# Tuning a nanobody against an HMA domain-containing protein

The target was an HMA domain-containing protein from Alphaproteobacteria.

Target sequence: MKFFVIIFILFSLFNPNNNILSQNNQDDNYIEVLVNGLVCDFCARSIEKTFSKEDIVESVNVDLEKMLITIFLKGNGDLNDNIIIKLINDSGYDVSKIYRVK

Starting nanobody: QVQLVESGGGLVQAGGSLRLSCAASGSSISIYPMGWYRQAPGKERELVAAITLADITHYADSVKGRFTISRDNAKNTVYLQMNSLKPEDTAVYYCNFDDVIVTGYSIEEPDYWGKGTPVTVSS

A model of the two together, with the target as the first chain:
């Protein structure tokens, strides 16, 4: 009886926080975009908001020191280069390069 | 022109560790994804680790959990920390630009293979 109680309590309190198991069939699905002149924090937040409206976008990270936007996509989705370029141009910036994982 | 020079290889016993370095000159690595490759005798060269501009890393299944790629843009250098080495890791190790898809503006992709740095893991 003591062992069952201990196991039940441990199971209820067990919280596997080591979620960084890299076991899924796909690595993160993302696009990296270098943007000319991206140094404005308010502009970075506006760009994040704009890309987050796209249904396929899971999250967006902007690194102002690198002038780099990382777009994380849902599932195996993709965001067309023309759309990326348009959204950046509409924000007042120019795309330098777009990188995709093979 | 761009030059990539590998170093840090050598002879090590199984279970040991080595740290490889890739010093770049002639261009900044900060605007390129970078990779470590290896070629064992009689085998094709294979990618073992890659690092993106955002420092997102990818590993071959055979080295996951044992190898760590990193870079220092200020030193223009890419590193490969190799832990828990196995005899199967015996190869000549090379760094190069990672073979990724690049769009937007036209980029001249350098195609450079250095001498590499040999790693021998004895049992």

All structures and binding effects described here were predicted by computer rather than measured.

## 1. Threonine in place of Ala54

The first candidate put threonine in place of Ala54 in the nanobody's CDR2 loop (numbering is sequential along each chain), and was predicted to diminish binding sharply. The alanine's backbone had hydrogen-bonded to the target's Glu32. With threonine, no reliable complex emerged, perhaps because a branched side chain crowded the loop. The starting design remained the running best.

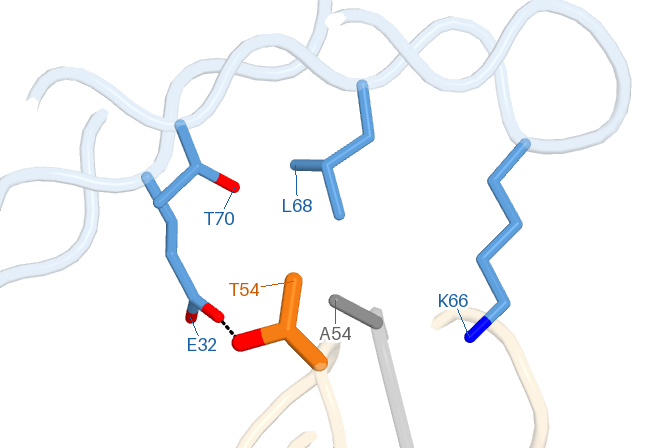
Threonine (orange) in place of Ala54 (gray), with target residues Glu32, Lys66, Leu68 and Thr70 in blue. Only one of the repeated predictions is pictured each time, with dashes for its possible hydrogen bonds; some don't hold up in repeat predictions, and the text doesn't count them.

## 2. Glutamine in place of Val100

In CDR3, glutamine in place of Val100 was predicted to boost binding. Valine had only grazed the target's Tyr99 and Lys102, and glutamine brushed Tyr99, Arg100 and Val101 just as lightly. Elsewhere, nanobody Ile31 gained packing against target Leu34. A polar side chain may have suited this loosely contacted spot better. This candidate became the running best.

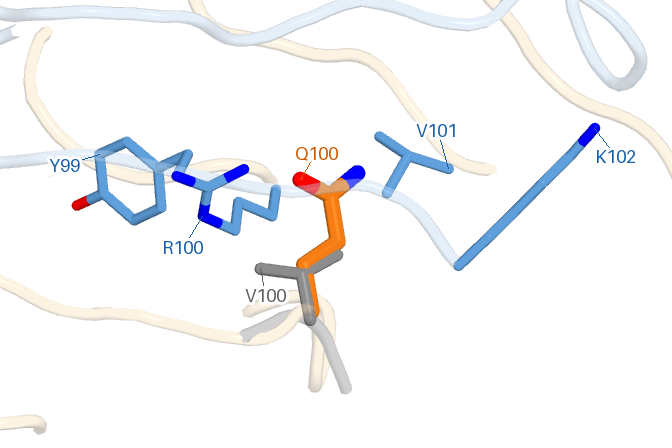
Glutamine in place of Val100, with the target's Tyr99, Arg100, Val101 and Lys102.

## 3. Alanine in place of Ile56

Alanine in place of Ile56, in CDR2, greatly diminished predicted binding and was dropped. Isoleucine had rested against the target's aromatic Tyr30 and Phe72, whereas the alanine version could not be placed with confidence. A methyl group was probably too small to cover that hydrophobic patch.

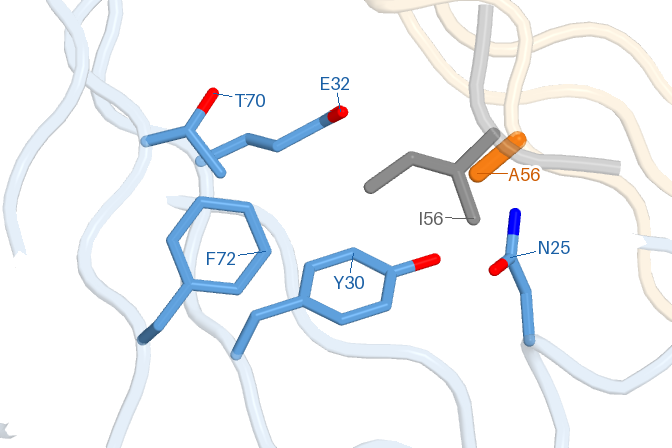
Alanine in place of Ile56, with target residues including Tyr30 and Phe72.

## 4. Proline in place of Tyr59

Predicted binding was essentially unchanged with proline in place of Tyr59 in CDR2. Tyrosine had only skimmed the target's Asn24, and proline made no consistent contact, suggesting a peripheral position. Nanobody His58 and Tyr105 picked up packing against target Val101 and Ile98, respectively, without a net benefit. The running best kept its tyrosine.

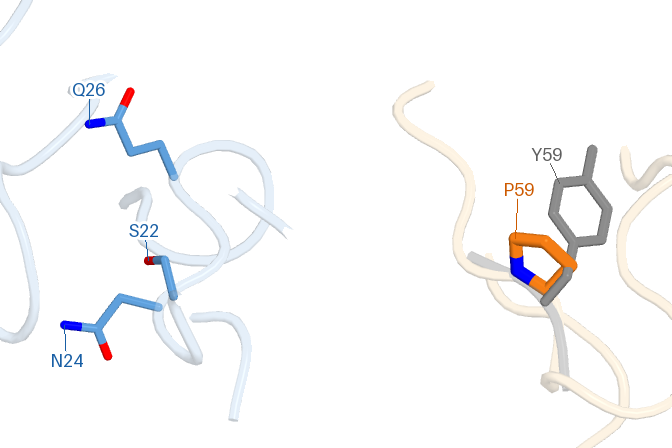
Proline in place of Tyr59, with the target's Ser22, Asn24 and Gln26.

## 5. Isoleucine in place of Leu53

Isoleucine in place of Leu53, also in CDR2, was predicted to diminish binding. Both isomers nestled against the target's Leu34, Leu68 and Tyr99, with backbone hydrogen bonds to its Glu32 and Lys66. The contacts therefore did not explain the loss, although branching closer to the backbone may have fitted less comfortably. Leucine stayed.

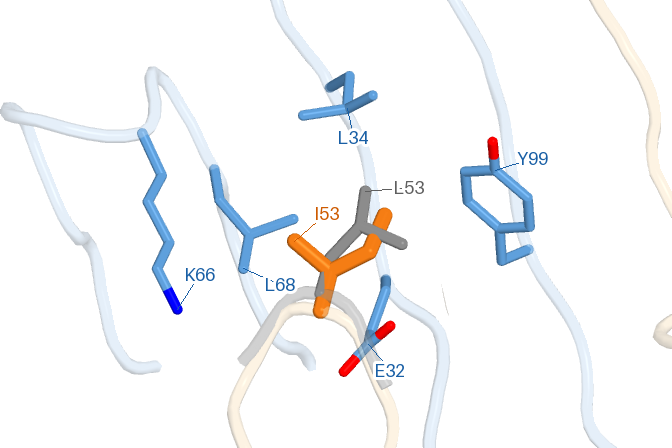
Isoleucine in place of Leu53, with the target's Glu32, Leu34, Lys66, Leu68 and Tyr99.

## 6. Phenylalanine in place of Leu53

With phenylalanine in place of Leu53, modelled binding diminished steeply. No dependable bound arrangement was found, and the swap was discarded. The target surface formed by Leu34, Leu68 and Tyr99 had accommodated leucine but may have had the wrong shape for a broad, rigid ring.

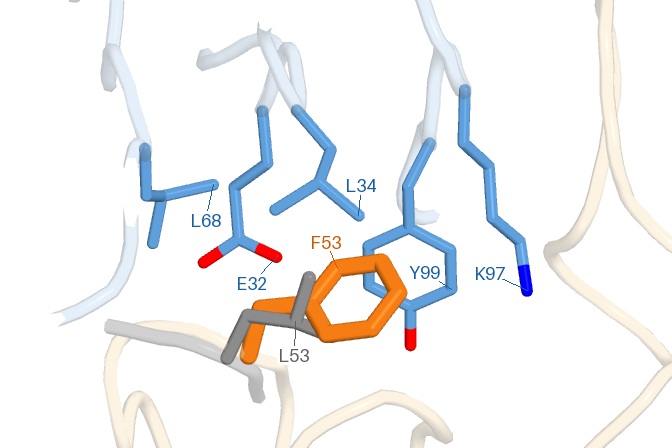
Phenylalanine in place of Leu53, with target residues including Leu34, Leu68 and Tyr99.

## 7. Glutamate in place of Ile101

A CDR3 swap, glutamate in place of Ile101, was predicted to diminish binding and was not kept. The backbone-to-backbone hydrogen bond with the target's Arg100 survived, and glutamate added packing against that arginine, but no salt bridge formed. Bringing an unpaired charge to the interface may have cost more than the packing returned.

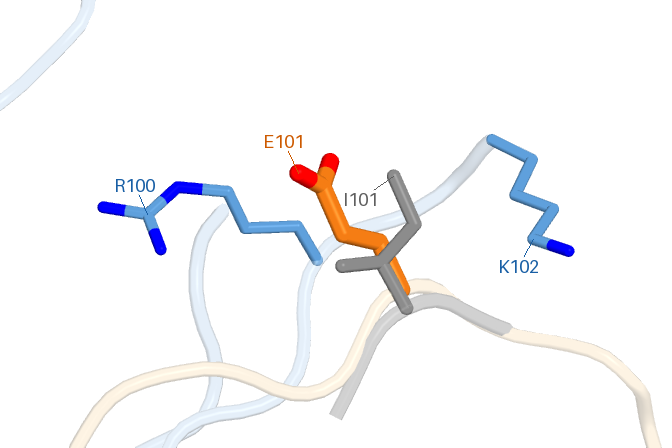
Glutamate in place of Ile101, with the target's Arg100 and Lys102.

## 8. Histidine in place of Leu53

Histidine in place of Leu53 was predicted to diminish binding severely. As with phenylalanine, the nanobody had no convincing position on the target. Histidine's flat, polar ring was probably a poor substitute for leucine against the target's largely hydrophobic Leu34, Leu68 and Tyr99. The running best was unchanged.

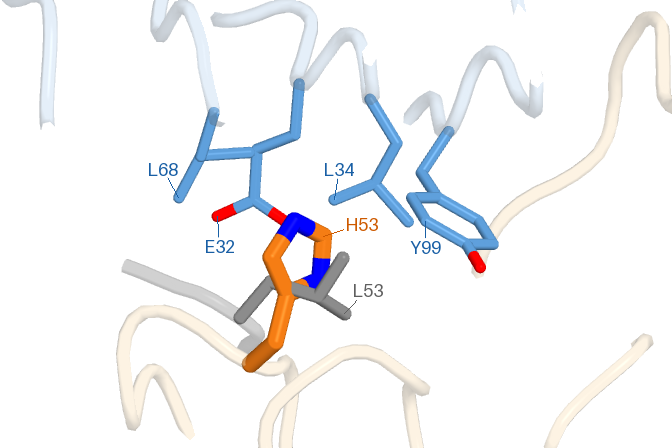
Histidine in place of Leu53, with the target's Glu32, Leu34, Leu68 and Tyr99.

## 9. Aspartate in place of Tyr32

In CDR1, aspartate in place of Tyr32 diminished predicted binding and was set aside. Tyrosine had lightly touched the target's Lys97 and Tyr99, while aspartate only grazed Lys97, without a salt bridge. Nanobody Tyr105 gained packing against that lysine, but nanobody Thr52 lost its packing against target Tyr30. The original ring may have helped position the neighbouring loops.

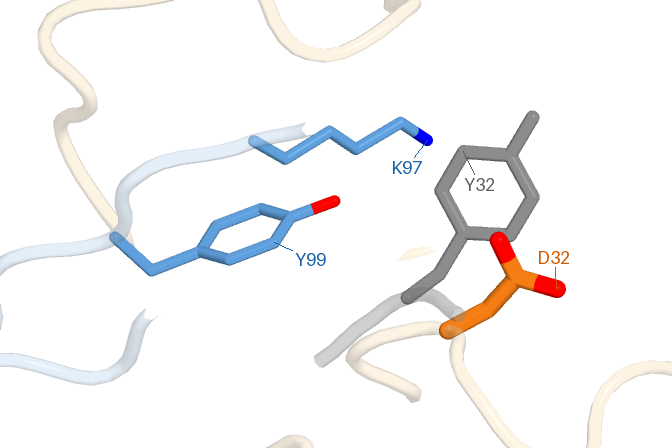
Aspartate in place of Tyr32, with the target's Lys97 and Tyr99.

## 10. Serine in place of Thr52

Serine in place of Thr52, in CDR2, was predicted to boost binding. Like threonine, it lay against the target's Tyr30 and hydrogen-bonded to its Glu32. The gains appeared in CDR3, where Gln100 formed a backbone hydrogen bond with target Lys102, and Ile101 settled against target Tyr99 and Val101. Shedding a methyl while keeping the hydroxyl may have let the nanobody sit more snugly. Ser52 joined Gln100 in the running best.

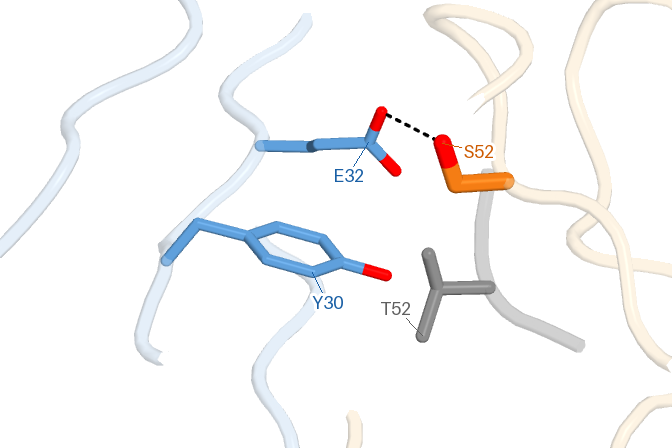
Serine in place of Thr52, with the target's Tyr30 and Glu32.

## 11. Isoleucine in place of Pro33

Modelled binding was greatly diminished by isoleucine in place of Pro33 in CDR1. Either residue leaned on the target's Tyr99, but with isoleucine the nanobody shifted. Its His58 gained packing against target Tyr30 and Val101, while its Asp99 and Gln100 lost backbone hydrogen bonds to target Lys102, and its Ile101 slipped off Tyr99. Compact, rigid proline probably helped set the binding angle, and it was retained.

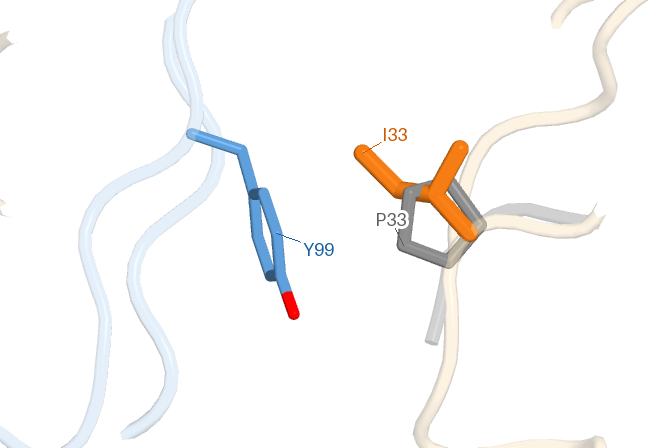
Isoleucine in place of Pro33, with the target's Tyr99.

## 12. Aspartate in place of Thr103

Aspartate in place of Thr103, in CDR3, boosted predicted binding. Threonine had hydrogen-bonded to the backbone of target Ile98 and rested against target Tyr99. Aspartate preserved these interactions and added packing and a salt bridge with target Lys97, a charge pairing that plausibly drove the gain. Nanobody Tyr105 also gained a hydrogen bond to the backbone of target Val95. The swap was carried into the running best.

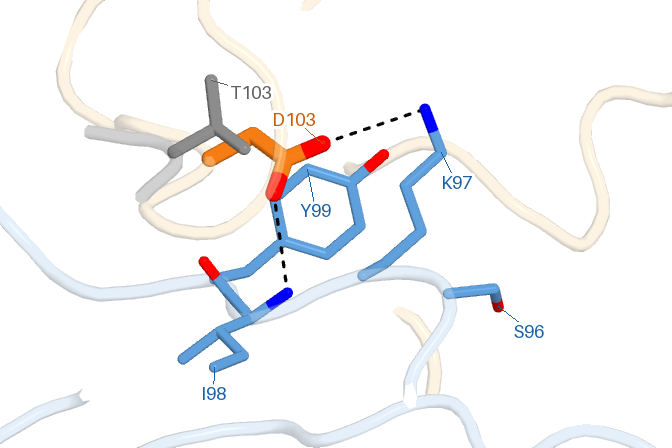
Aspartate in place of Thr103, with the target's Ser96, Lys97, Ile98 and Tyr99.

## 13. Tryptophan in place of Ser52

The candidate with tryptophan in place of Ser52 had sharply diminished predicted binding. The large ring spread across the target's Tyr30, Glu32, Tyr99, Arg100 and Val101, but serine's hydrogen bond to Glu32 disappeared. In CDR3, Val102 lost its packing against target Arg100, and Tyr105 its bond to target Val95. Broader contact apparently could not repay these losses, so serine stayed.

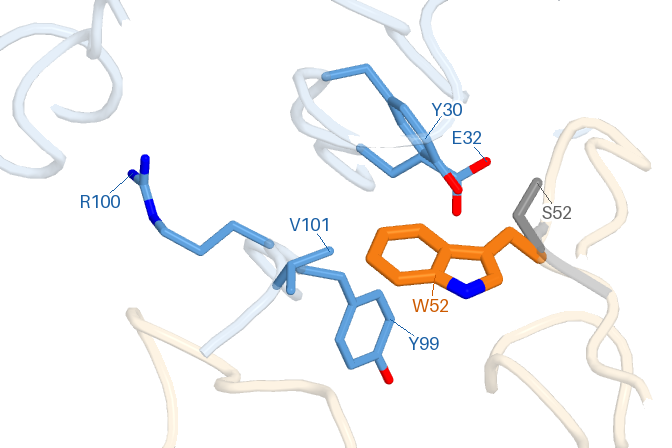
Tryptophan in place of Ser52, with the previous nanobody overlaid on the new pose and target residues including Tyr30, Glu32 and Tyr99.

## 14. Aspartate in place of Pro33

Putting aspartate in place of Pro33 was predicted to diminish binding drastically. Proline had sat against the target's Tyr99, whereas aspartate yielded no trustworthy complex. A charged, more flexible residue probably offered neither the nonpolar surface nor the backbone restraint of proline. The swap went no further.

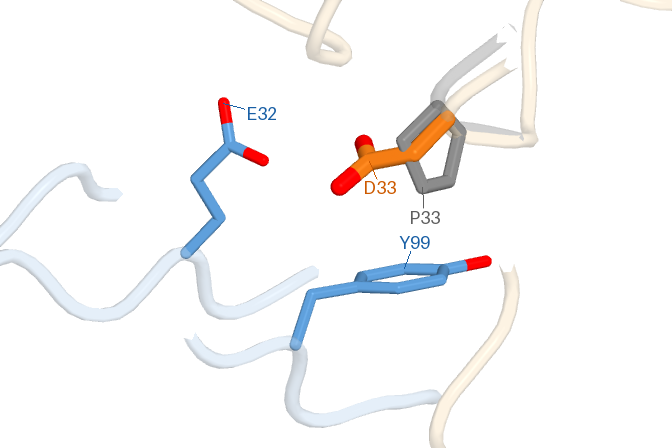
Aspartate in place of Pro33, with the target's Glu32 and Tyr99.

## 15. Histidine in place of Asp103

Histidine in place of Asp103 diminished computed binding. It still touched the target's Tyr99 but gave up the salt bridge and packing with Lys97 and the hydrogen bond to the Ile98 backbone. Nanobody Val102 also lost its packing against target Arg100, and nanobody Tyr105 its bond to target Val95. This supported the case for a small acidic residue here, and aspartate remained.

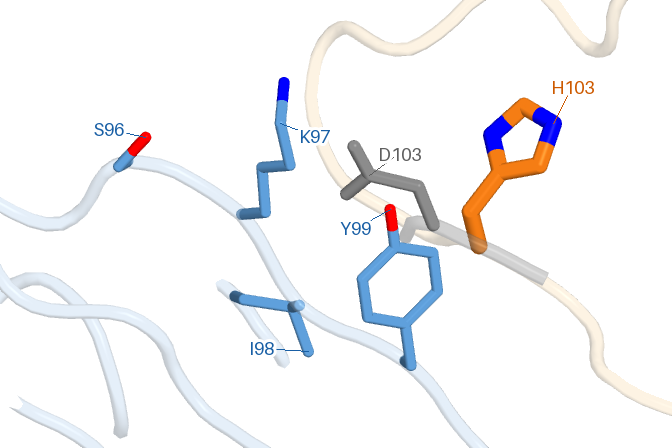
Histidine in place of Asp103, with the target's Ser96, Lys97, Ile98 and Tyr99.

## 16. Tryptophan in place of Ile101

Predicted binding diminished greatly with tryptophan in place of Ile101. In the running best, isoleucine lay against the target's Tyr99, Arg100 and Val101, of which tryptophan kept only Arg100. Nanobody Asp103 lost its packing against target Lys97, and both it and nanobody Tyr105 lost hydrogen bonds to the target's backbone. Nanobody Leu53 gained packing against target Glu32, but framework Arg71 came close to the target's similarly charged Lys66. The bulky ring seemed to unseat CDR3, and the candidate was dropped.

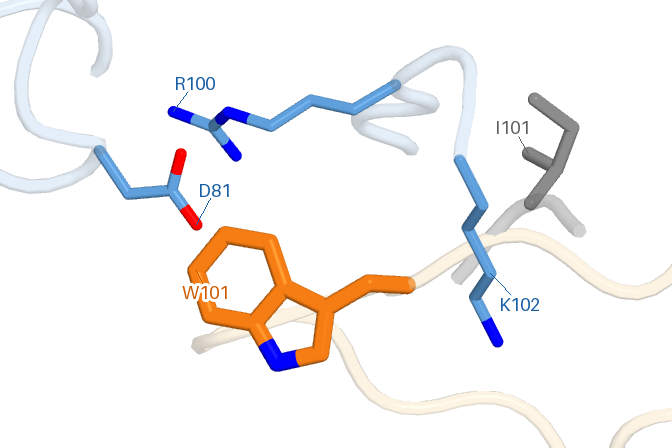
Tryptophan in place of Ile101, with the previous nanobody overlaid on the new pose and the target's Asp81, Arg100 and Lys102.

## 17. Methionine in place of Ser52

Methionine in place of Ser52 was predicted to diminish binding. It pressed against the target's Tyr30 and Glu32 without replacing serine's hydrogen bond. Nanobody Tyr32 and Val102 gained packing against target Lys97 and Tyr99, respectively. Meanwhile, the backbone bond with target Lys102 passed from nanobody Gln100 to Ile101, which lost its packing against target Tyr99 and Arg100. The position again appeared to prefer a small hydroxyl-bearing residue, and serine was kept.

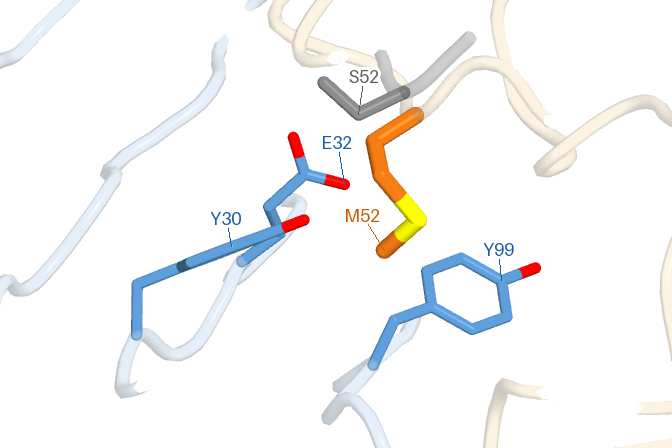
Methionine in place of Ser52, with the target's Tyr30, Glu32 and Tyr99.

## 18. Methionine in place of Gln100

With methionine in place of Gln100, binding was predicted to diminish steeply. Methionine leaned against the target's Tyr99, and glutamine's backbone hydrogen bond with target Lys102 vanished. Along CDR3, Ile101 and Val102 lost packing against target Val101 and Arg100, respectively, and Asp103 lost its salt bridge to target Lys97. The hydrophobic side chain may have tugged the loop out of line. Glutamine stayed.

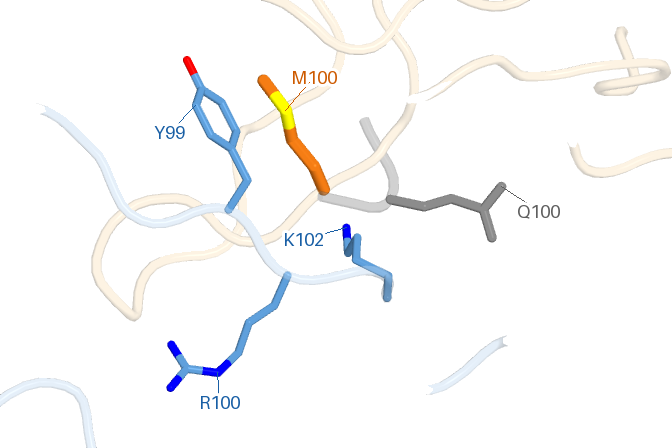
Methionine in place of Gln100, with the target's Tyr99, Arg100 and Lys102.

## What this target wants from a binder

The best design overall carried serine in place of Thr52, glutamine in place of Val100 and aspartate in place of Thr103. Together, these swaps were predicted to boost binding greatly over the start, and the complex was modelled with confidence.

Final nanobody: QVQLVESGGGLVQAGGSLRLSCAASGSSISIYPMGWYRQAPGKERELVAAISLADITHYADSVKGRFTISRDNAKNTVYLQMNSLKPEDTAVYYCNFDDQIVDGYSIEEPDYWGKGTPVTVSS

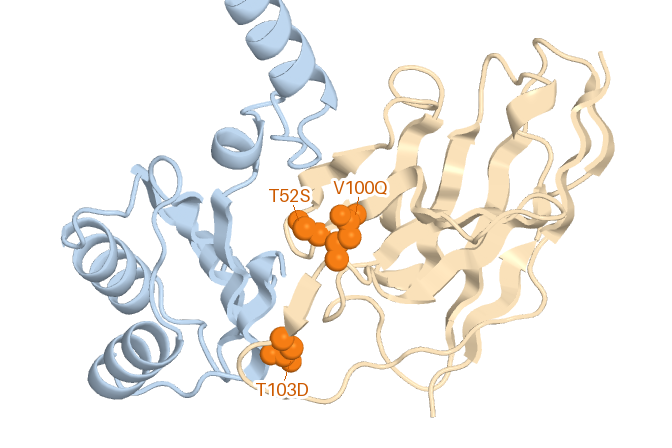
The whole final complex, with the target in pale blue, the nanobody in pale orange and the changed side chains Ser52, Gln100 and Asp103 as orange spheres.

In CDR2, the predictions favored small residues beside the target's Glu32: serine at 52 for its hydroxyl, and alanine at 54, which bonded through its backbone. They also favored well-fitted aliphatic side chains, with Leu53 against target Leu34, Leu68 and Tyr99, and Ile56 against target Tyr30 and Phe72. In CDR1, Pro33 and Tyr32 fared better than their tested replacements.

CDR3 ran along the target's Ile98, Arg100 and Lys102, pairing backbone with backbone. Here the predictions favored polar glutamine at 100, a medium-sized hydrophobic residue at 101, and aspartate at 103 to meet target Lys97.

Other nanobody residues made contacts but were never varied, so their preferences remained untested. Among them, Ile31 touched target Leu34, Asp55 formed a salt bridge with target Lys66, His58 hydrogen-bonded to target Tyr30, and Tyr105 covered target Ile85 and Val95 through Ile98.

The predictions argued against extra bulk at nanobody positions 52 and 54, rings or altered branching at 53, trimming 56 and replacing Pro33. They also disfavored methionine at 100, glutamate or tryptophan at 101, and histidine at 103. Across the interface, they tended to favor side chains that preserved the hydrogen bonds and CDR3's alignment over larger ones that simply touched more of the target.